Student: The target is aspartyl-tRNA amidotransferase subunit B from Bacillales.

Target sequence: MMKDTIQKDLVQAMRDKDKLKKGVLTLVKAGLTNAEKEKRAELTDAEELAVLQKELKQTRQSVSEAEKVGREDIVELEKQKIAILESYLPQMMTETEIRQLLADNGVVSGTNMGVAMKTIKPLVDGKADNALVAKIVKETIA

Starting minibinder sequence: GLSAAEKLEILMSEEVEVHEQLAKAANKTLGKIRAKYAGDPEKQDDEEAKFHVFVREQQLKINAAFDDLAEGIIDEIFPGQ

The two are predicted to dock like this:
């Protein structure tokens, strides 16, 4: 569960005196706690991910807002927060890893697009960016 | 007396709660800003951006205050770091 990972890493950030990471994780924990209170139940893994993605979206918007009002000190901090938040997203397969997976599963030049996607989608589900997978498949089967 | 670990747990819980309260108050204020400038979308957007920056400033102040409160407690729990 992401909640448990967030709590463990929050304590570690305090131990490391990593004030920025501690602040970011405290905000994520507040978001998770609020969502649990509204639901009146534990969140599913998908619901926890949605909280993280909402925080990430808001932080990206915060960069734009700080730029608009000329606060470059806040712009820099918000960009660093984005990097921390992104590290909690499910680890995504790289382009090289996707190409290797396609090769390992017999997807080659000339393979039908529908066959290729049917073959690879179960193997990358939740582990890769769907747009990147589609791009690499198109390149591979060409 | 409370142990260092118990003190830290309390501070962590209070910090989370303060951030929750700020978020709730900020959302309420955003509703008022949107209503006040409903007839002027460009002004509405500008005022929302200014208010969001103000909220980010308050988050930084909350973080710093709790970091200061926790500093000695952290050193007690994790000595020699």
């Amino acid at each position: 569960m992401m909640k448990d990972t967030i709590q463990k890493d929050l304590v570690q950030a305090m131990r490391d005196k990593d004030k920025l990471k501690k602040g970011v994780l405290t905000l994520v924990k507040a978001g998770l706690t609020n969502a649990e209170k509204e639901k009146r139940a534990e969140l599913t893994d998908a619901e926890e991910l949605a909280v993280l993605q909402k925080e990430l979206k808001q932080t990206r918007q915060s960069v734009s807002e700080a730029e608009k009002v000329g606060r470059e000190d806040i712009v820099e901090l918000e960009k660093q927060k984005i990097a921390i938040l992104e590290s909690y997203l499910p680890q995504m397969m790289t382009e090289t890893e996707i190409r290797q997976l396609l090769a390992d599963n017999g997807v080659v030049s000339g393979t039908n697009m529908g066959v290729a996607m049917k073959t690879i989608k179960p193997l990358v589900d939740g582990k890769a960016d769907n747009a990147l997978v589609a791009k690499i498949v198109k390149e591979t089967i060409a | 007396g409370l142990s260092a670990a118990e003190k830290l747990e309390i501070l962590m819980s209070e910090e989370v709660e303060v951030h929750e309260q700020l978020a709730k108050a900020a959302n309420k204020t955003l509703g008022k800003i949107r209503a006040k400038y409903a007839g002027d979308p460009e002004k509405q957007d500008d005022e929302e951006a200014k208010f969001h920056v103000f909220v980010r400033e308050q988050q930084l102040k909350i973080n710093a205050a709790f970091d200061d409160l926790a500093e000695g407690i952290i050193d007690e729990i994790f000595p020699g770091q």

None of these binders has been made or tested, so every structure and binding effect is a prediction.

The first design carries E15Y. Binder Glu15, in helix 1, forms a salt bridge with target Lys22 and rests against target Thr26. Is the mutation favourable for binding?

Tutor: No, it is predicted to be very unfavourable. The variant cannot be placed on the target with confidence, so its contacts are unknown. Probably the bulky, neutral ring is a poor substitute for a carboxylate facing a lysine. The start remains the running best.

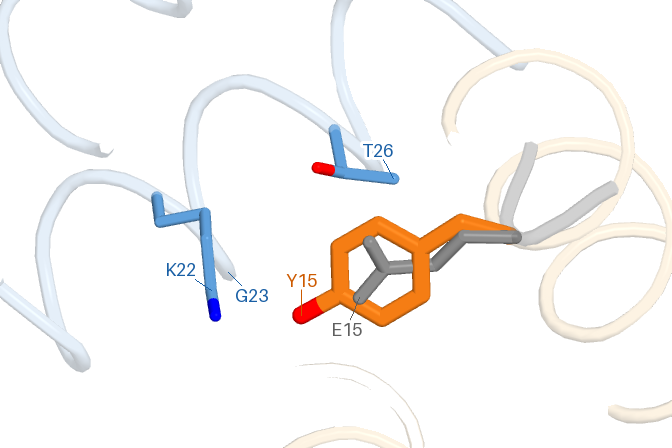
E15Y near target Lys22, Gly23 and Thr26, with the old side chain gray, the new one orange and target residues blue. These views use one predicted model apiece and draw its polar contacts as dashes; only those that persist from model to model count as bonds in the text.

Student: In helix 2, binder Ile74 lies against target Met14, and binder Asp75 pairs with target Lys17. Is I74L with D75N deleterious?

Tutor: No, the pair is predicted to be neutral, and it is not kept. Leucine still reaches Met14, while asparagine has no lasting partner. Binder Ala49 gains contact with target Lys68, and binder Asp67 leaves target Lys19. The Lys17 salt bridge looks dispensable.

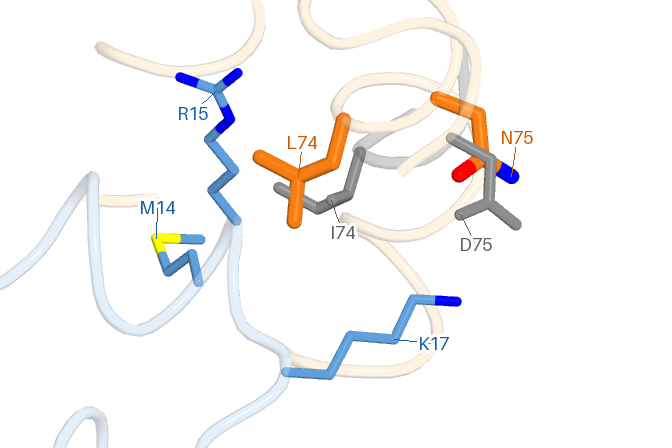
I74L and D75N beside target Met14, Arg15 and Lys17.

Student: E15R with F66V changes the binder glutamate at target Lys22 and Thr26, along with binder Phe66, which only grazes Lys22. Does this reduce binding?

Tutor: Yes, predicted binding falls sharply, and no reliable bound arrangement emerges. An arginine would plausibly repel Lys22, but losing the phenylalanine ring may also contribute.

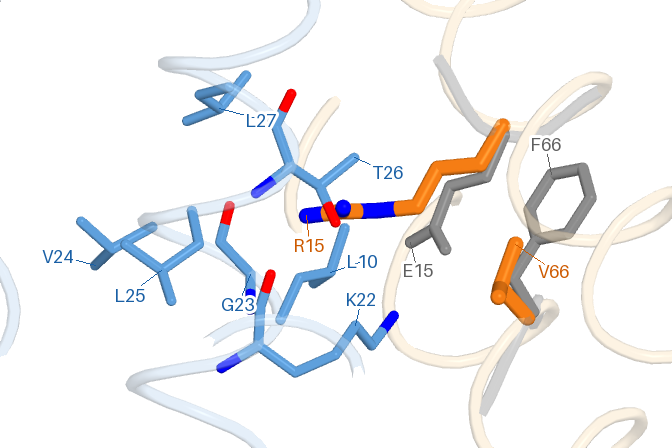
E15R and F66V laid onto the earlier design's pose, near target Lys22, Thr26 and Leu27.

Student: Binder Arg56, in helix 2, hydrogen-bonds to target Ser62 and forms a salt bridge with target Glu78. Is R56N a tighter or looser binder than the running best?

Tutor: Neither, as its modelled affinity is about the same, so arginine stays. Asparagine hydrogen-bonds to both partners, suggesting that a neutral polar group can serve here. Binder Ala49 picks up target Lys68, while binder Gln59 loses target Leu27.

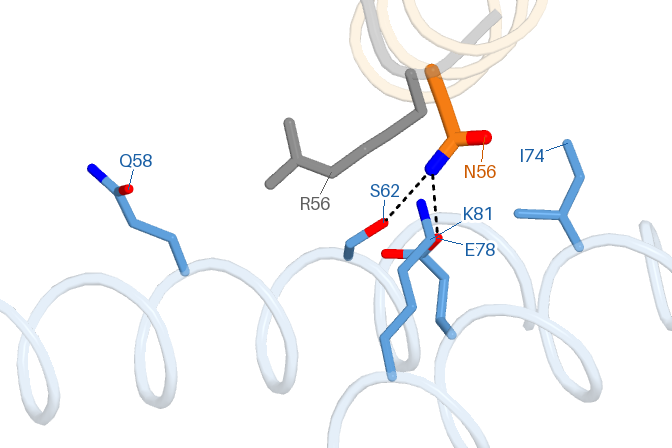
R56N among target Gln58, Ser62 and Glu78.

Student: Binder Met12, in helix 1, nestles against target Leu10 and Met14. Is M12Y stronger or weaker than the running best?

Tutor: Much weaker, by prediction. Tyrosine keeps Met14 but loses Leu10. A flexible methionine probably fits this hydrophobic patch in a way that a rigid ring with a polar tip cannot.

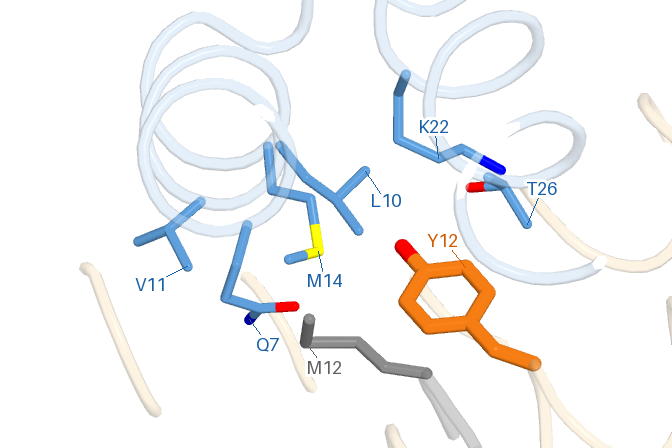
M12Y facing target Leu10, Val11 and Met14.

Student: Gln81, at the end of the binder's tail, just brushes target Arg15. What is the expected effect of Q81N?

Tutor: Essentially none is expected, and it is not carried forward. Asparagine hydrogen-bonds to the Arg15 backbone, but a bond from a chain end, which is often mobile, may be worth little.

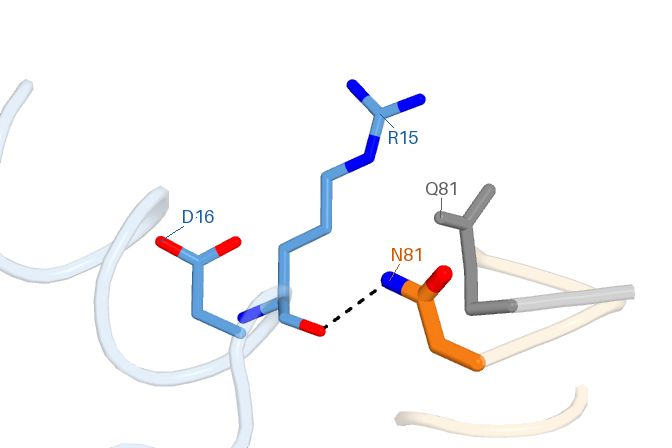
Q81N next to target Arg15 and Asp16.

Student: Binder Phe78, in the same terminal loop, leans on target Arg15. Is F78R a favourable change?

Tutor: No, it is computed to be unfavourable. The new arginine finds no stable contact, perhaps because Arg15 repels it. Binder Asp75 and Gln59 also lose target Lys17 and Leu27 respectively, though binder Ala49 gains target Lys68.

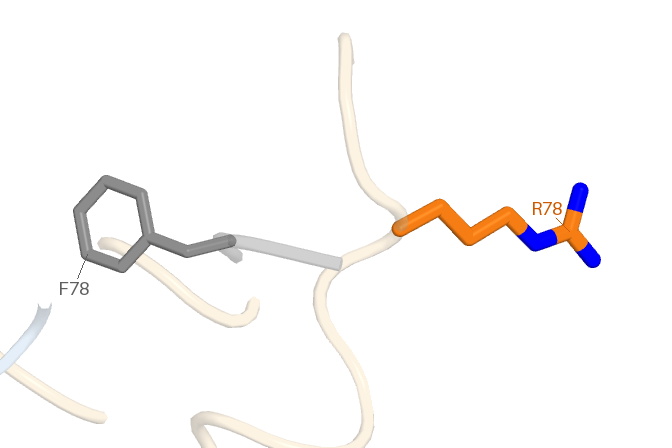
F78R with the old binder laid onto the new pose and no target residue close enough to draw.

Student: E15V with D75N removes two binder acids, the first at target Lys22 and Thr26, the second at target Lys17. Is that deleterious?

Tutor: Yes, the prediction is deleterious. Valine only skims Thr26, and asparagine only skims Lys17. Binder Val53 loses target Val69, and binder Arg56 settles against target Glu78 while losing its bond to target Ser62. Since D75N is tolerated alongside I74L, losing Glu15 is the likelier cause, though this design does not isolate it.

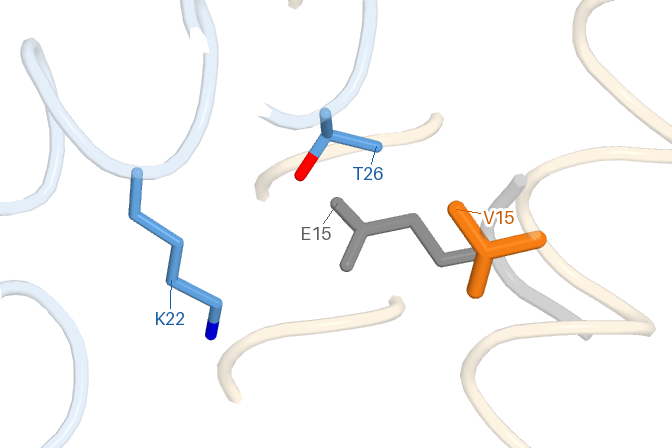
E15V opposite target Lys22 and Thr26.

Student: Binder Glu9, in helix 1, has no consistent contact with the target. Does E9Q reduce binding?

Tutor: No, it increases predicted binding and gives a new running best. Glutamine lightly touches target Gln7. An amide may suit that neutral neighbour better than a charge does, although so faint a contact is only a partial explanation.

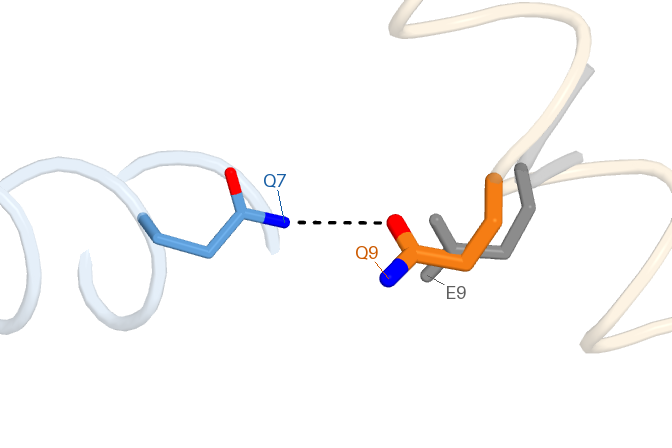
E9Q beside target Gln7.

Student: Binder Glu48, in helix 2, also lacks a regular target partner. With E9Q in place, does E48L make a tighter or looser binder?

Tutor: Tighter, as modelled, so the running best now carries E9Q and E48L. Leucine has no regular partner either, and the contacts do not explain the gain. It might stabilise the binder's helix.

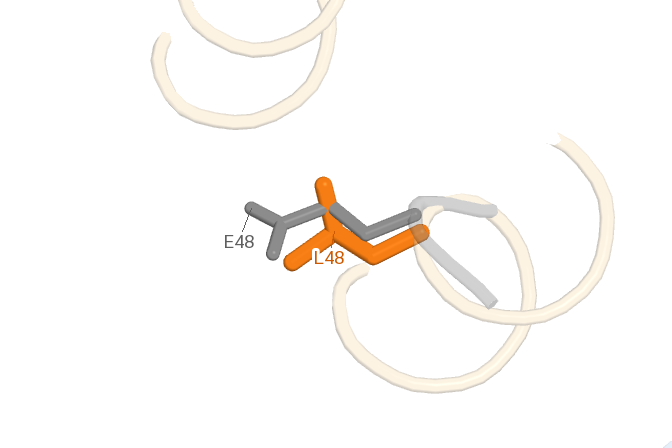
E48L, with no target residue near enough to be drawn.

Student: Binder Gln59, in helix 2, sits against target Leu27. Is Q59F stronger or weaker than the running best?

Tutor: It is predicted to be weaker, although the ring still meets Leu27. Binder Met12, Glu15 and His19 add packing with target Val11, Lys22 and Thr26 respectively, while binder Glu20 loses target Ala30. The larger side chain may shift how helix 1 sits, giving more contacts but a poorer fit.

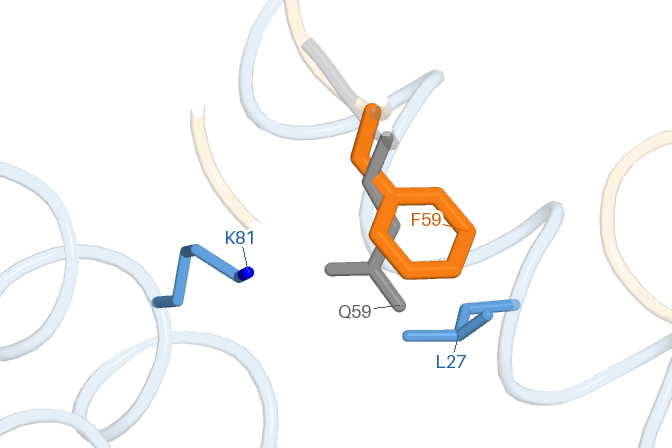
Q59F near target Leu27 and Lys81.

Student: Binder Ile74 touches target Met14. What effect is expected from I74V?

Tutor: No real effect on binding is expected, so isoleucine stays. Valine still reaches Met14, which suggests that the extra carbon contributes little.

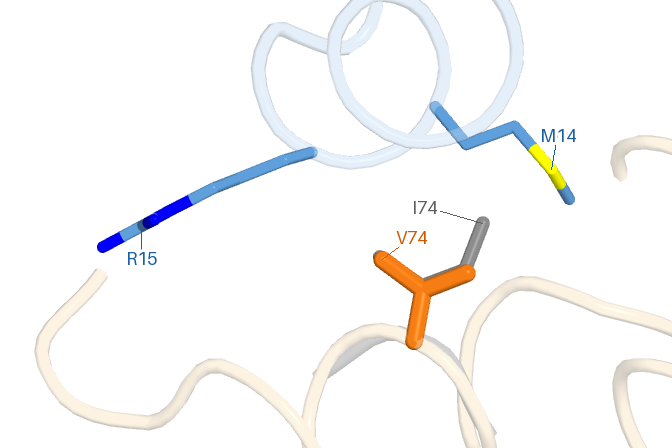
I74V alongside target Met14 and Arg15.

Student: F78E puts an acid where the binder's ring lies on target Arg15. Is that favourable?

Tutor: No, the computed effect is unfavourable. Despite its opposite charge, glutamate hardly reaches Arg15 and forms no salt bridge. With both charges faring poorly, this position probably needs a broad surface to lay against the arginine.

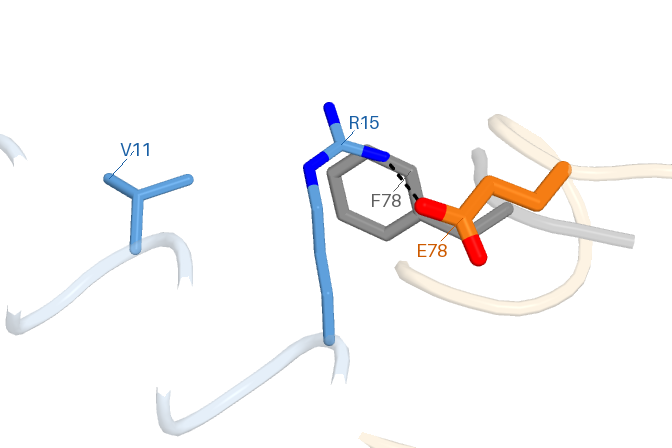
F78E near target Val11 and Arg15.

Student: S13D and E20I come together in helix 1. Binder Ser13 has no settled contact, while binder Glu20 touches target Ala30 and Thr33 and forms a salt bridge with target Lys37. Is the pair deleterious?

Tutor: No, it is predicted to be advantageous, and both mutations join the running best. Aspartate grazes target Lys29. Isoleucine gives up the salt bridge but covers target Ala30, Thr33 and Asn34. Binder Gln9 now hydrogen-bonds to target Gln7, and binder Val16 and Arg56 add packing with target Thr33 and Glu78 respectively. A snugger nonpolar fit is plausible, but neither mutation can be credited alone.

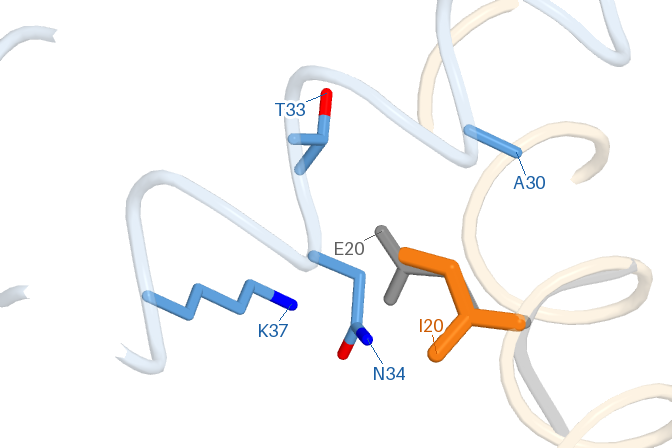
E20I facing target Ala30, Thr33, Asn34 and Lys37.

Student: Binder Leu8, in helix 1, rests on target Met14. Does L8W reduce binding?

Tutor: Yes, it reduces modelled binding. Tryptophan reaches target Val11 as well as Met14, but binder Phe78 loses Val11, and binder Gln9 loses its bond to target Gln7. The large ring seems to gain its contact by crowding out its neighbours.

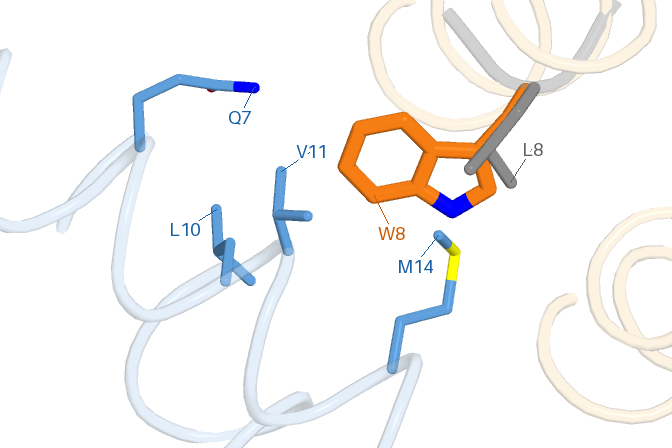
L8W among target Gln7, Leu10, Val11 and Met14.

Student: In the running best, binder Asp46 in helix 2 forms a salt bridge with target Lys68. Is D46T tighter or looser?

Tutor: Neither, with predicted affinity about level, so aspartate stays. Threonine makes no persistent contact, but binder Ala49 now meets Lys68. That may compensate, or the salt bridge may simply be worth little.

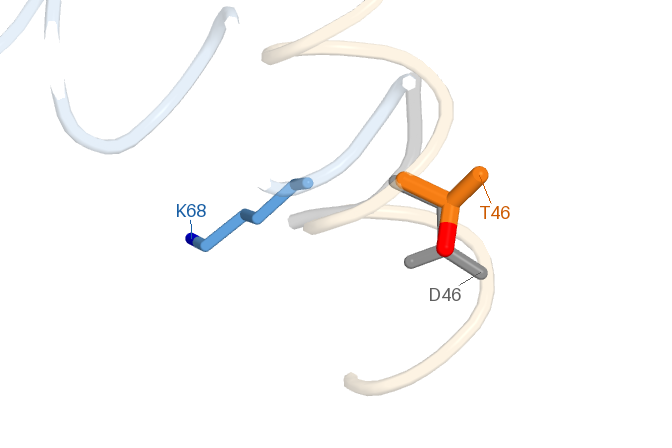
D46T near target Lys68.

Student: Binder Val16, in helix 1, contacts target Lys29, Ala30 and Thr33, and binder Phe78 contacts target Val11 and Arg15. Is V16Y with F78W stronger or weaker?

Tutor: It is predicted to be on par with the running best, and is not adopted. Tyrosine spans target Leu10, Thr26, Lys29 and Ala30, while tryptophan keeps both of the phenylalanine's partners. Binder Ala49 meets target Lys68, and binder Arg56 hydrogen-bonds to the backbone of target Gln58. However, binder Ile20 loses target Thr33, and binder Asp46 loses its salt bridge. The gains and losses may cancel.

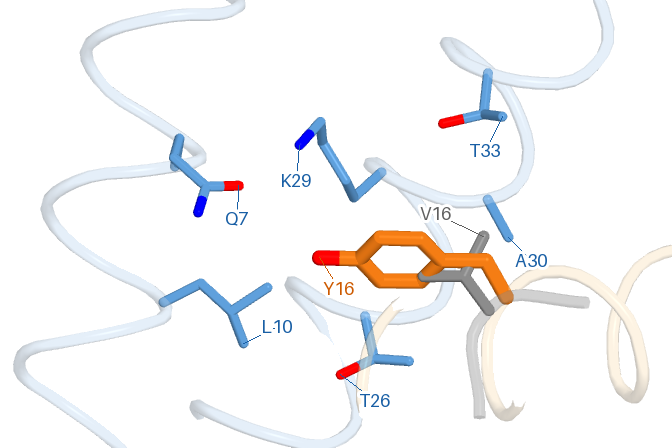
V16Y near target Leu10, Thr26, Lys29, Ala30 and Thr33.

Student: I74H puts a polar ring where the binder's isoleucine meets target Met14. What is its expected effect?

Tutor: Binding is expected to stay about the same, so the running best stands. Histidine leaves Met14, hydrogen-bonds to the backbone of target Arg15 and lies against target Lys17. Binder Leu8, Leu11 and Glu15 gain packing with target Val11, Met14 and Lys22 respectively. Binder Asp75 loses its salt bridge, and binder Arg56 and Phe78 lose packing with target Glu78 and Val11. The position appears to accept quite different side chains.

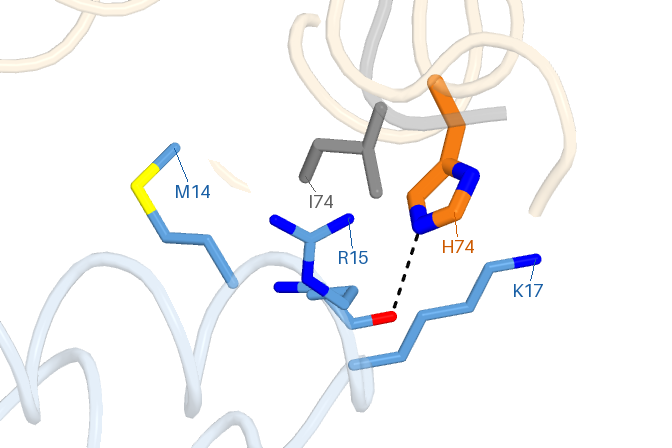
I74H beside target Met14, Arg15 and Lys17.

Student: Which design is best overall?

Tutor: The one carrying E9Q, S13D, E20I and E48L. It is predicted to bind far better than the start, and its interface is modelled with confidence.

Final sequence: GLSAAEKLQILMDEEVEVHIQLAKAANKTLGKIRAKYAGDPEKQDDELAKFHVFVREQQLKINAAFDDLAEGIIDEIFPGQ

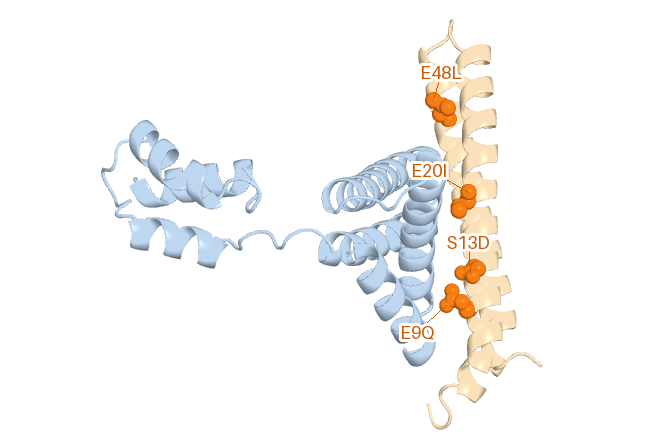
The whole final complex, with the target pale blue, the binder pale orange and the side chains that differ from the start as orange spheres.

Student: What does this target want from a binder?

Tutor: The predictions point most clearly to three binder positions. They favour a flexible hydrophobic methionine at 12, against target Leu10, Val11 and Met14, a glutamate at 15 to pair with target Lys22, and an aromatic ring at 78 over target Val11 and Arg15.

Around these, they favour a neutral amide at binder position 9, facing target Gln7, and isoleucine at 20, against target Ala30, Thr33 and Asn34, though that mutation is only seen with aspartate at 13. Leucine at binder position 48 helps for reasons the contacts do not reveal. Binder position 56 accepts either arginine or asparagine to engage target Ser62 and Glu78, and there is latitude at binder positions 46, 74, 81 and probably 75.

The predictions argue against replacing the binder's acid at 15, putting either charge at 78, or introducing large rings at 8, 12 and 59. An added contact is no guarantee of better predicted binding, especially when it costs a neighbour its own.